# Substitutions in a minibinder against an ArpU family regulator

The target was an ArpU family phage transcriptional regulator from Peptococcus.

Target sequence: MPRNGADYQRLRHQAQRLGLNLSTAIPQMKRLLDDYASLAWLTDAPTRPRSARLFSPDQTADALLLLDHWTEANRNPDRAARQIRQNAFLKTMLEQAIDATARYPGEGQCYAAILHRYYCTYPRPTDMAIMDDLHLERSSYYCKKKEAVLCCAIAFFGTVSEECNL

Starting binder sequence: RRLTPEERERRALQLSLLLNAVARGIFTEEEAREILEAMARRLEEQGVDKEEVREMYEEARRR

Computed backbone of the complex, before any changes:
Amino acid sequence: MPRNGADYQRLRHQAQRLGLNLSTAIPQMKRLLDDYASLAWLTDAPTRPRSARLFSPDQTADALLLLDHWTEANRNPDRAARQIRQNAFLKTMLEQAIDATARYPGEGQCYAAILHRYYCTYPRPTDMAIMDDLHLERSSYYCKKKEAVLCCAIAFFGTVSEECNL
Amino acid sequence: RRLTPEERERRALQLSLLLNAVARGIFTEEEAREILEAMARRLEEQGVDKEEVREMYEEARRR
């Protein structure tokens, strides 16, 4: 499969230049995306993180610090739903990261289409249904799905930080 | 206590997410400072060394 790694390696190098630890970032991204599809219908539809949701530094700090627990131990749907409703900023950031993925040069539109169908559609369609809808061969689909998650993680966490060197 | 290297990586991701939220206009810089202070209080309540928390907080403020 001579080209199945080319876009993945390019995205990995971009993440490395941004200082992202992929062994930490990708699992967190996958679990947040899974929880989004499961819980999106519980949150008021408009993503307006400004005054309409009453800014709360304490609630936002809780949401940020709970990312570890979110991705490891908190697979209970009721608990995850409550955390998302308590802080709509994470939902906003997830939605914006998927939209930013669509703007990635080259394959971005395909990546965003995969993410929207797999993670943002209720009920979740099968991978086969998505392959058929997007006219993708099986191996190409799974390679592009992996690339889409990586691209989304870059968009979601995505800034170079000197803090990674501490 | 001090953060383990794994904990530091996770905190770095959380700070990156907050900085990205500022860059996307979800929070102002002042709102982000309030959030960082709230995060610092929680880490100190968990027993994390105050100097380590301060270093993390000061680095984020420079960005």

Nothing was measured: all structures and outcomes below are computed predictions.

## The two interface helices and the chain ends

The first variant, L18A/L19F, replaced two leucines in binder helix 1, neither in steady contact with the target. It showed far poorer predicted binding and was dropped. The model could not place it reliably on the target, so no contacts were available to explain the loss.

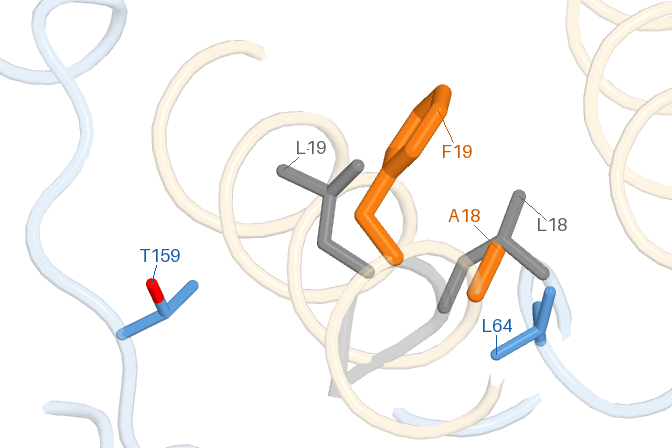
L18A/L19F laid onto the starting pose near target L64 and T159, with old side chains gray, new ones orange and target residues blue. Dashes in these pictures mark polar contacts in a single prediction; the discussion ignores those that don't recur across predictions.

M39Y/R63D changed a helix 2 methionine that lay against target A61, L64 and L65, and the terminal arginine, which grazed target E162. The prediction flagged a possible large affinity gain, and this variant became the parent sequence. Y39 rested on target L64 and L65, while D63 had no lasting partner. An aromatic ring may suit that leucine patch, though the charge reversal could also have contributed.

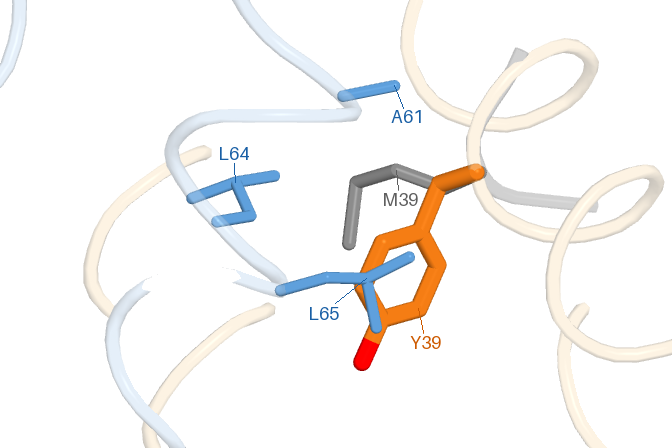
M39Y beside target A61, L64 and L65.

R24G/Y39F altered that tyrosine and a helix 1 arginine that hydrogen-bonded to target Q96 and the A155 backbone. The binder was predicted to be likely looser than the parent sequence. F39 kept both target leucines, but G24 lost contact, making the missing arginine or glycine's poor helix propensity a plausible cause.

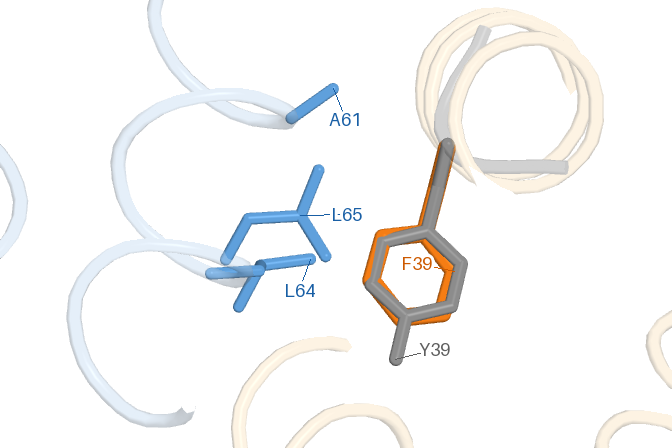
Y39F beside target A61, L64 and L65.

L3M/R33E changed an N-terminal loop residue and a helix 2 residue, neither steadily touching the target. With both included, the binder was expected to outbind the parent sequence, and they were carried forward. Neither new residue engaged the target, so the contacts did not explain the gain.

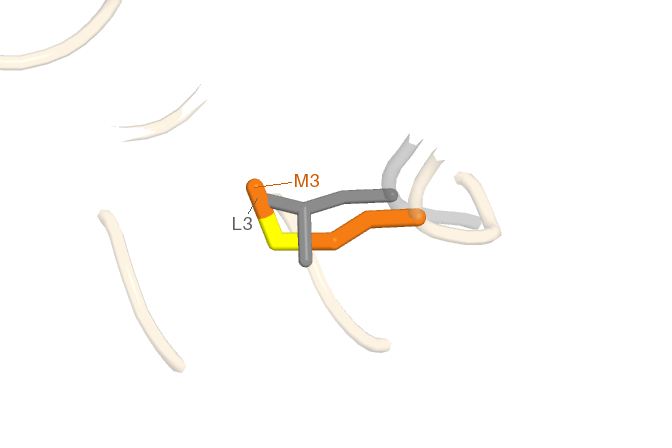
L3M, with no target residue close enough to draw.

## Around target D68 and F157

In the new parent sequence, binder R10 in helix 1 hydrogen-bonded to the target D68 backbone, and binder Y39 bonded to the D68 side chain while covering target L64 and L65. R10K/Y39H replaced both. Compared with the parent sequence, it showed a computed loss of affinity. K10 shifted to target T71, and H39 held only the leucines, suggesting that the bonds to D68 were useful.

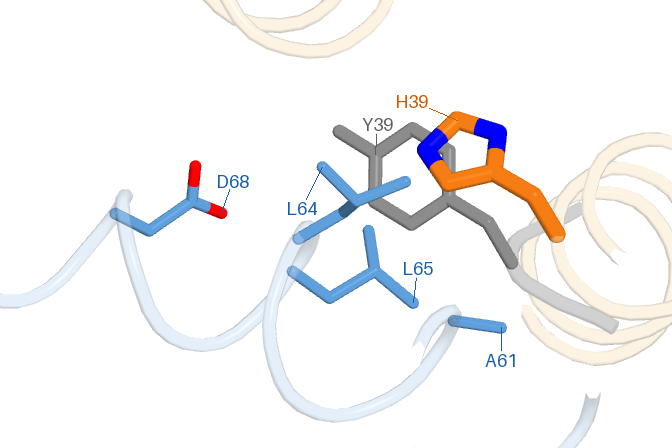
Y39H beside target A61, L64, L65 and D68.

L13M/Q14E changed two helix 1 residues: L13 sat against target T24, A25 and F157, and Q14 touched target L64 and L67 and hydrogen-bonded to D68. The bottom line was far poorer predicted binding. M13 kept the leucine's partners, but E14 put a negative charge beside target D68, which lost its hydrogen bonds to binder R10 and Y39. Repulsion was a likely contributor.

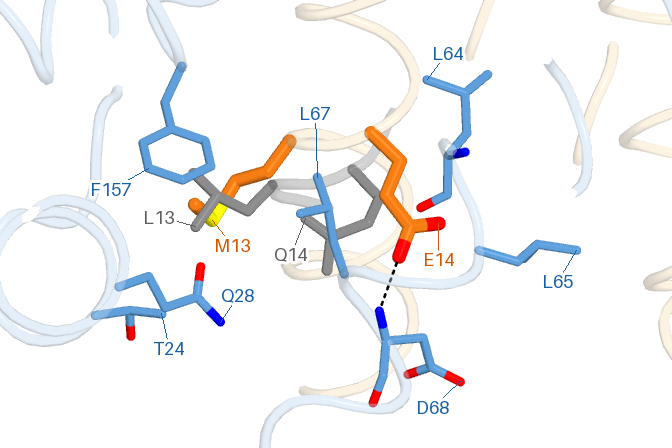
L13M/Q14E among target T24, L64, L67, D68 and F157.

S16V/I26V replaced a helix 1 serine that brushed target L20, F157 and T159, and a loop isoleucine resting on target F55 and M93. The variant showed poorer modelled binding. V16 settled against target L20 and F157, but V26 scarcely reached M93 and Q96, and binder L17 lost target M93. Shortening the loop side chain may have cost more than the new packing returned.

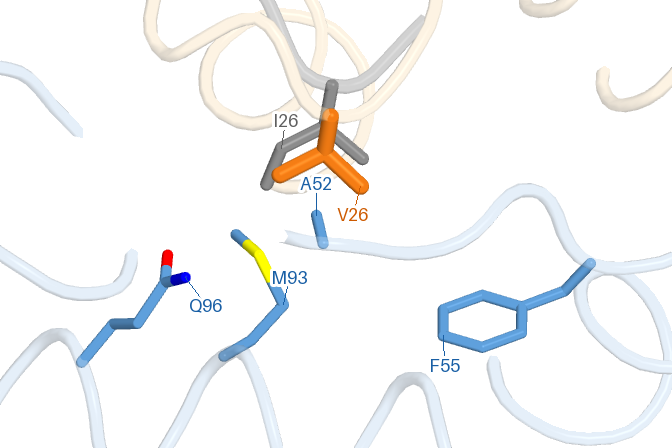
I26V near target F55, M93 and Q96.

L13N/I35T put polar groups in place of the leucine on target T24, A25 and F157 and a helix 2 isoleucine on target P57 and T60. The model flagged a possible affinity loss. N13 hydrogen-bonded to the target N21 backbone but left T24 and A25, and T35 retained only target T60. The new bond probably did not repay the lost nonpolar packing.

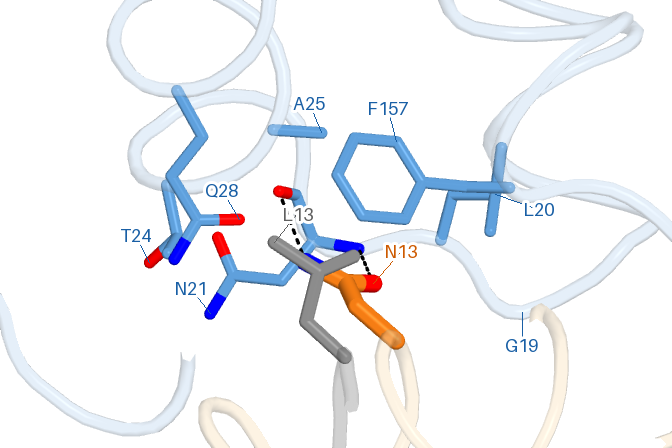
L13N among target N21, T24, A25 and F157.

R11H/Q46V changed a helix 1 arginine salt-bridged to target D68 and a helix 2 glutamine at the edge of target L65 and H69. The computed outcome was a binder likely looser than the parent sequence. H11 still touched target D68 without the salt bridge, and V46 made no steady contact. Histidine, being mostly neutral, was probably a weaker partner for the aspartate, even though binder R10 picked up a bridge.

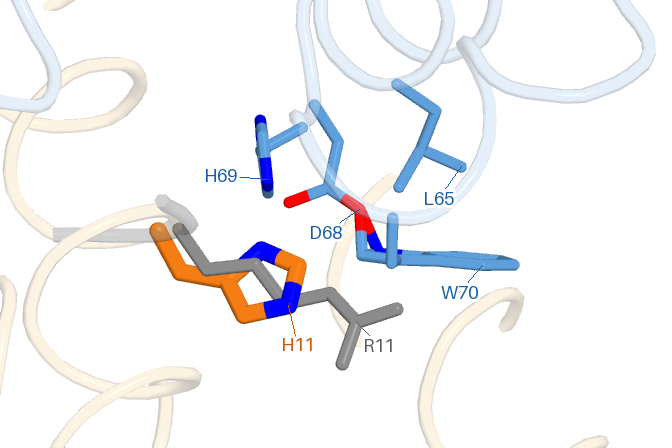
R11H near target L65, D68 and H69.

## The target's A155–T159 segment and its neighbors

L13M/N20S revisited the leucine on target T24, A25 and F157, along with a helix 1 asparagine that hydrogen-bonded to the target backbone at A155, F156 and G158. With this pair, the binder was expected to underperform the parent sequence. M13 again kept its partners, while S20 bonded only to target G158. Serine was probably too short to replace the amide's network.

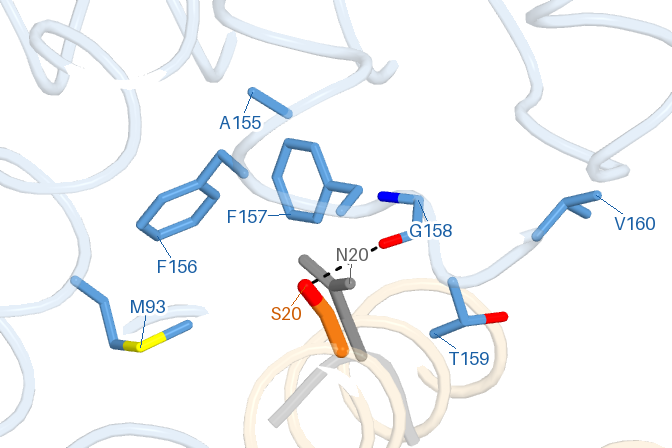
N20S beside target A155, F156 and G158.

L19F/A38G changed two marginal contacts: L19 skimmed target T159, and A38 in helix 2 skimmed target P57, D58 and A61. Against the parent sequence, predicted affinity fell. F19 stayed marginal, and G38 only grazed target A61. The contacts explained little, though glycine may have destabilized the helix.

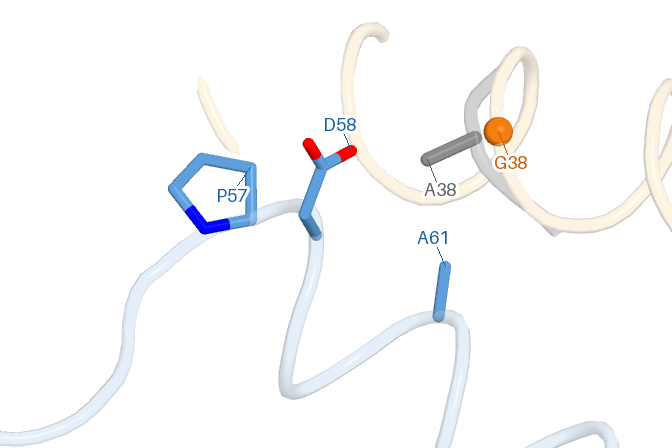
A38G near target P57, D58 and A61.

N20A/Y39F removed the amide bonded to the target backbone at A155, F156 and G158, and the hydroxyl bonded to target D68. The net result was far poorer predicted binding. A20 made only glancing contacts, and F39 kept target L64 and L65 but lost D68. Losing polar anchors on both helices together plausibly explained the size of the drop.

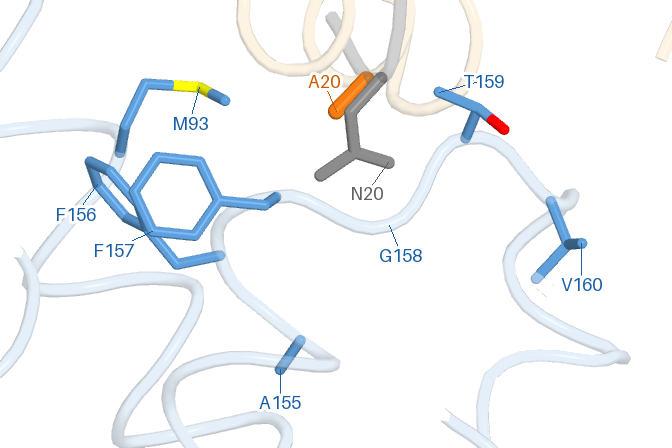
N20A beside target M93, A155, F156 and G158.

L13E/L18F replaced the leucine on target T24, A25 and F157 and another that, in this parent sequence, leaned on target L64. The variant showed much poorer computed binding. F18 kept target L64, but E13 hardly touched its surroundings, and binder Y39 lost target D68. A carboxylate is costly to bury and probably suited this largely nonpolar patch badly.

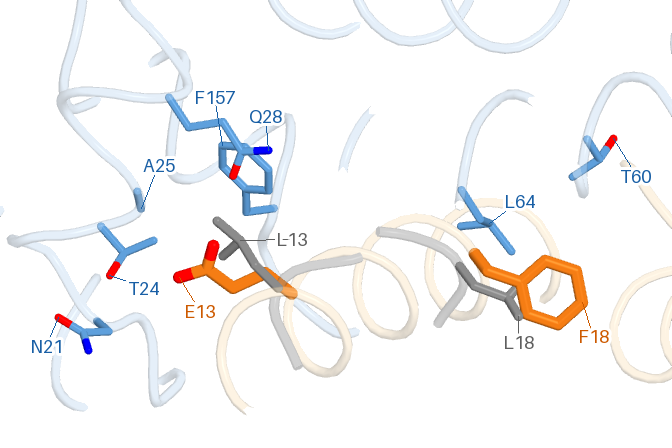
L13E/L18F near target T24, A25, L64 and F157.

## Along the target's P57–H69 helix

A21L/R42V changed a helix 1 alanine tucked against target F89 and M93, and a helix 2 arginine that salt-bridged target D58 and D62 and lay across A61 and L65. The prediction flagged a possible large affinity loss. No reliable complex emerged, so crowding by the leucine and loss of the salt bridges both remained conjectures.

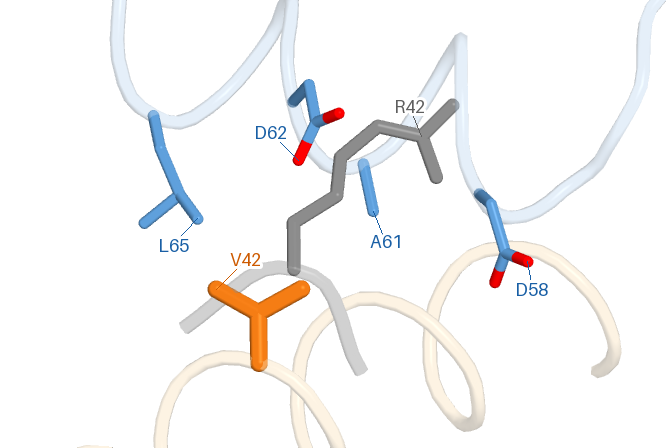
R42V with target D58, A61, D62 and L65.

S16N/I35V altered the serine near target L20, F157 and T159 and the isoleucine on target P57 and T60. The modelled binder was likely looser than the parent sequence. N16 hydrogen-bonded to the target F157 backbone, and V35 kept both partners. These contacts did not explain the decline, though binder L18 and N20 each lost some packing.

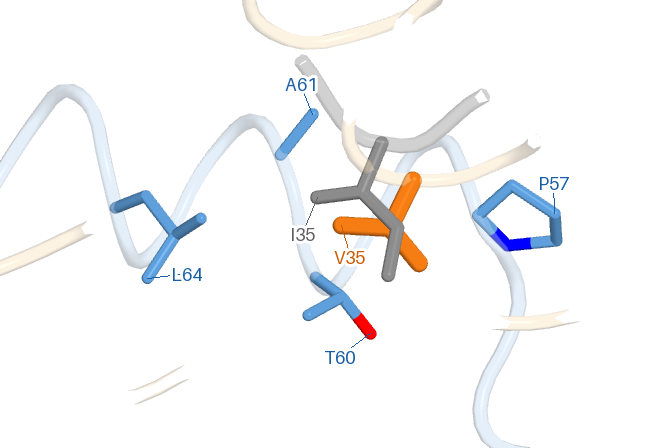
I35V beside target P57 and T60.

A38K/Y39H replaced the alanine bordering target P57, D58 and A61 and the tyrosine on target L64, L65 and D68. Carrying both, the binder was predicted to fall short of the parent sequence. K38 formed a salt bridge with target D58, but H39 retained only target L64. The added bridge apparently could not offset the tyrosine's lost contacts.

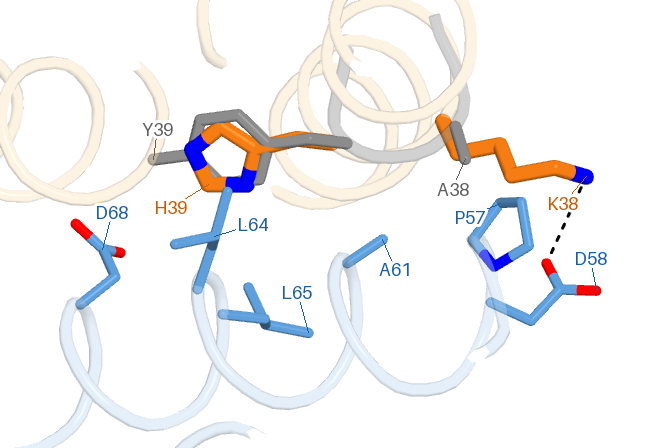
A38K/Y39H along target P57, D58, L64, L65 and D68.

E31P/Q46D changed two helix 2 residues, a glutamate without steady target contact and the glutamine skirting target L65 and H69. Relative to the parent sequence, computed affinity dropped sharply. Neither new residue engaged the target, and binder R10 and Y39 lost their hydrogen bonds to target D68, although R10 gained a salt bridge there. Proline may have distorted the helix, or aspartate may have been unwelcome near this acidic surface.

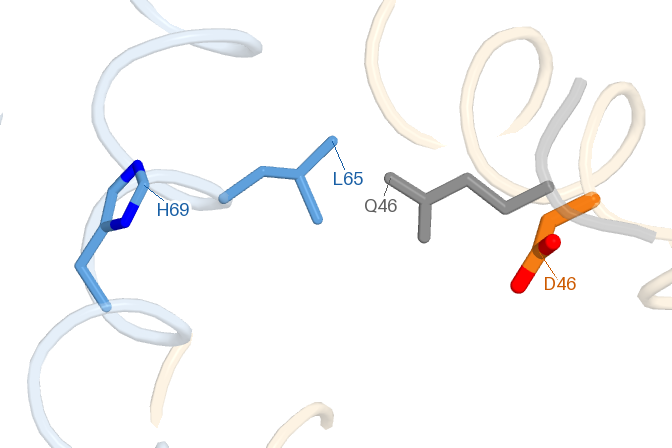
Q46D near target L65 and H69.

Q14R/Q46I replaced the glutamine contacting target L64, L67 and D68 and the one near target L65 and H69. The bottom line was far poorer predicted binding. R14 salt-bridged target D68 and hydrogen-bonded to Q28 and the L67 backbone, while I46 had no steady partner. Binder R10 lost its bond to target D68 and binder Y39 its packing there, so the bulkier arginine may have displaced its neighbors.

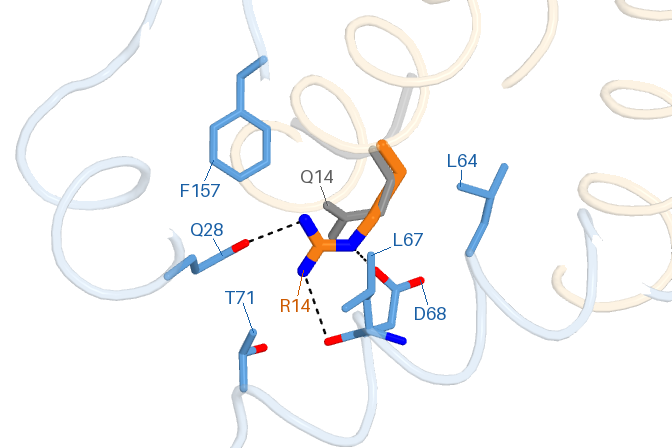
Q14R among target Q28, L64, L67 and D68.

## The whole interface

The best design carried L3M/R33E/M39Y/R63D. It had a confidently modelled interface and was predicted to bind far better than the start.

Final binder sequence: RRMTPEERERRALQLSLLLNAVARGIFTEEEAEEILEAYARRLEEQGVDKEEVREMYEEARRD

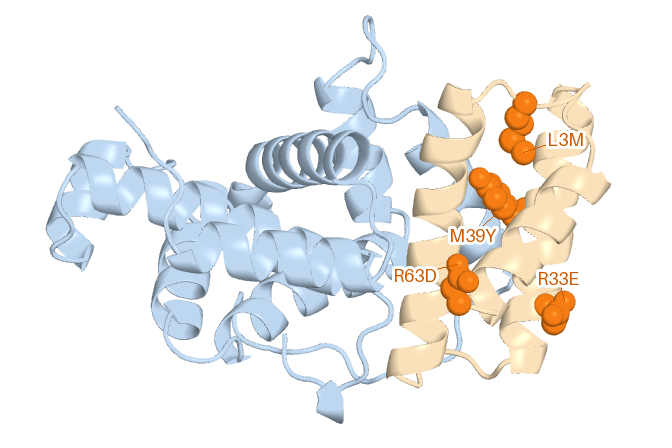
The final complex, with the target pale blue, the binder pale orange and side chains that differ from the start as orange spheres.

Because substitutions came in pairs, single-position preferences remained inferences. The predictions favored a nonpolar core: binder L13 on target T24, A25 and F157, binder L17 and a small A21 on target F89 and M93, binder I26 and F27 around target F55, and binder I35 on target P57 and T60.

Around that core, they favored well-fitted polar side chains. Binder N20 offered an amide to the target backbone, and binder R42 paired with target D58 and D62. Binder R10, R11, Q14 and Y39 surrounded target D68, with the tyrosine ring also covering target L64 and L65.

The predictions argued against polar or acidic residues at binder position 13, either charge at 14, shorter side chains at 20, 26 and 35, phenylalanine or histidine in place of Y39, and glycine or proline in the helices. New salt bridges and hydrogen bonds did not rescue variants that gave up existing packing.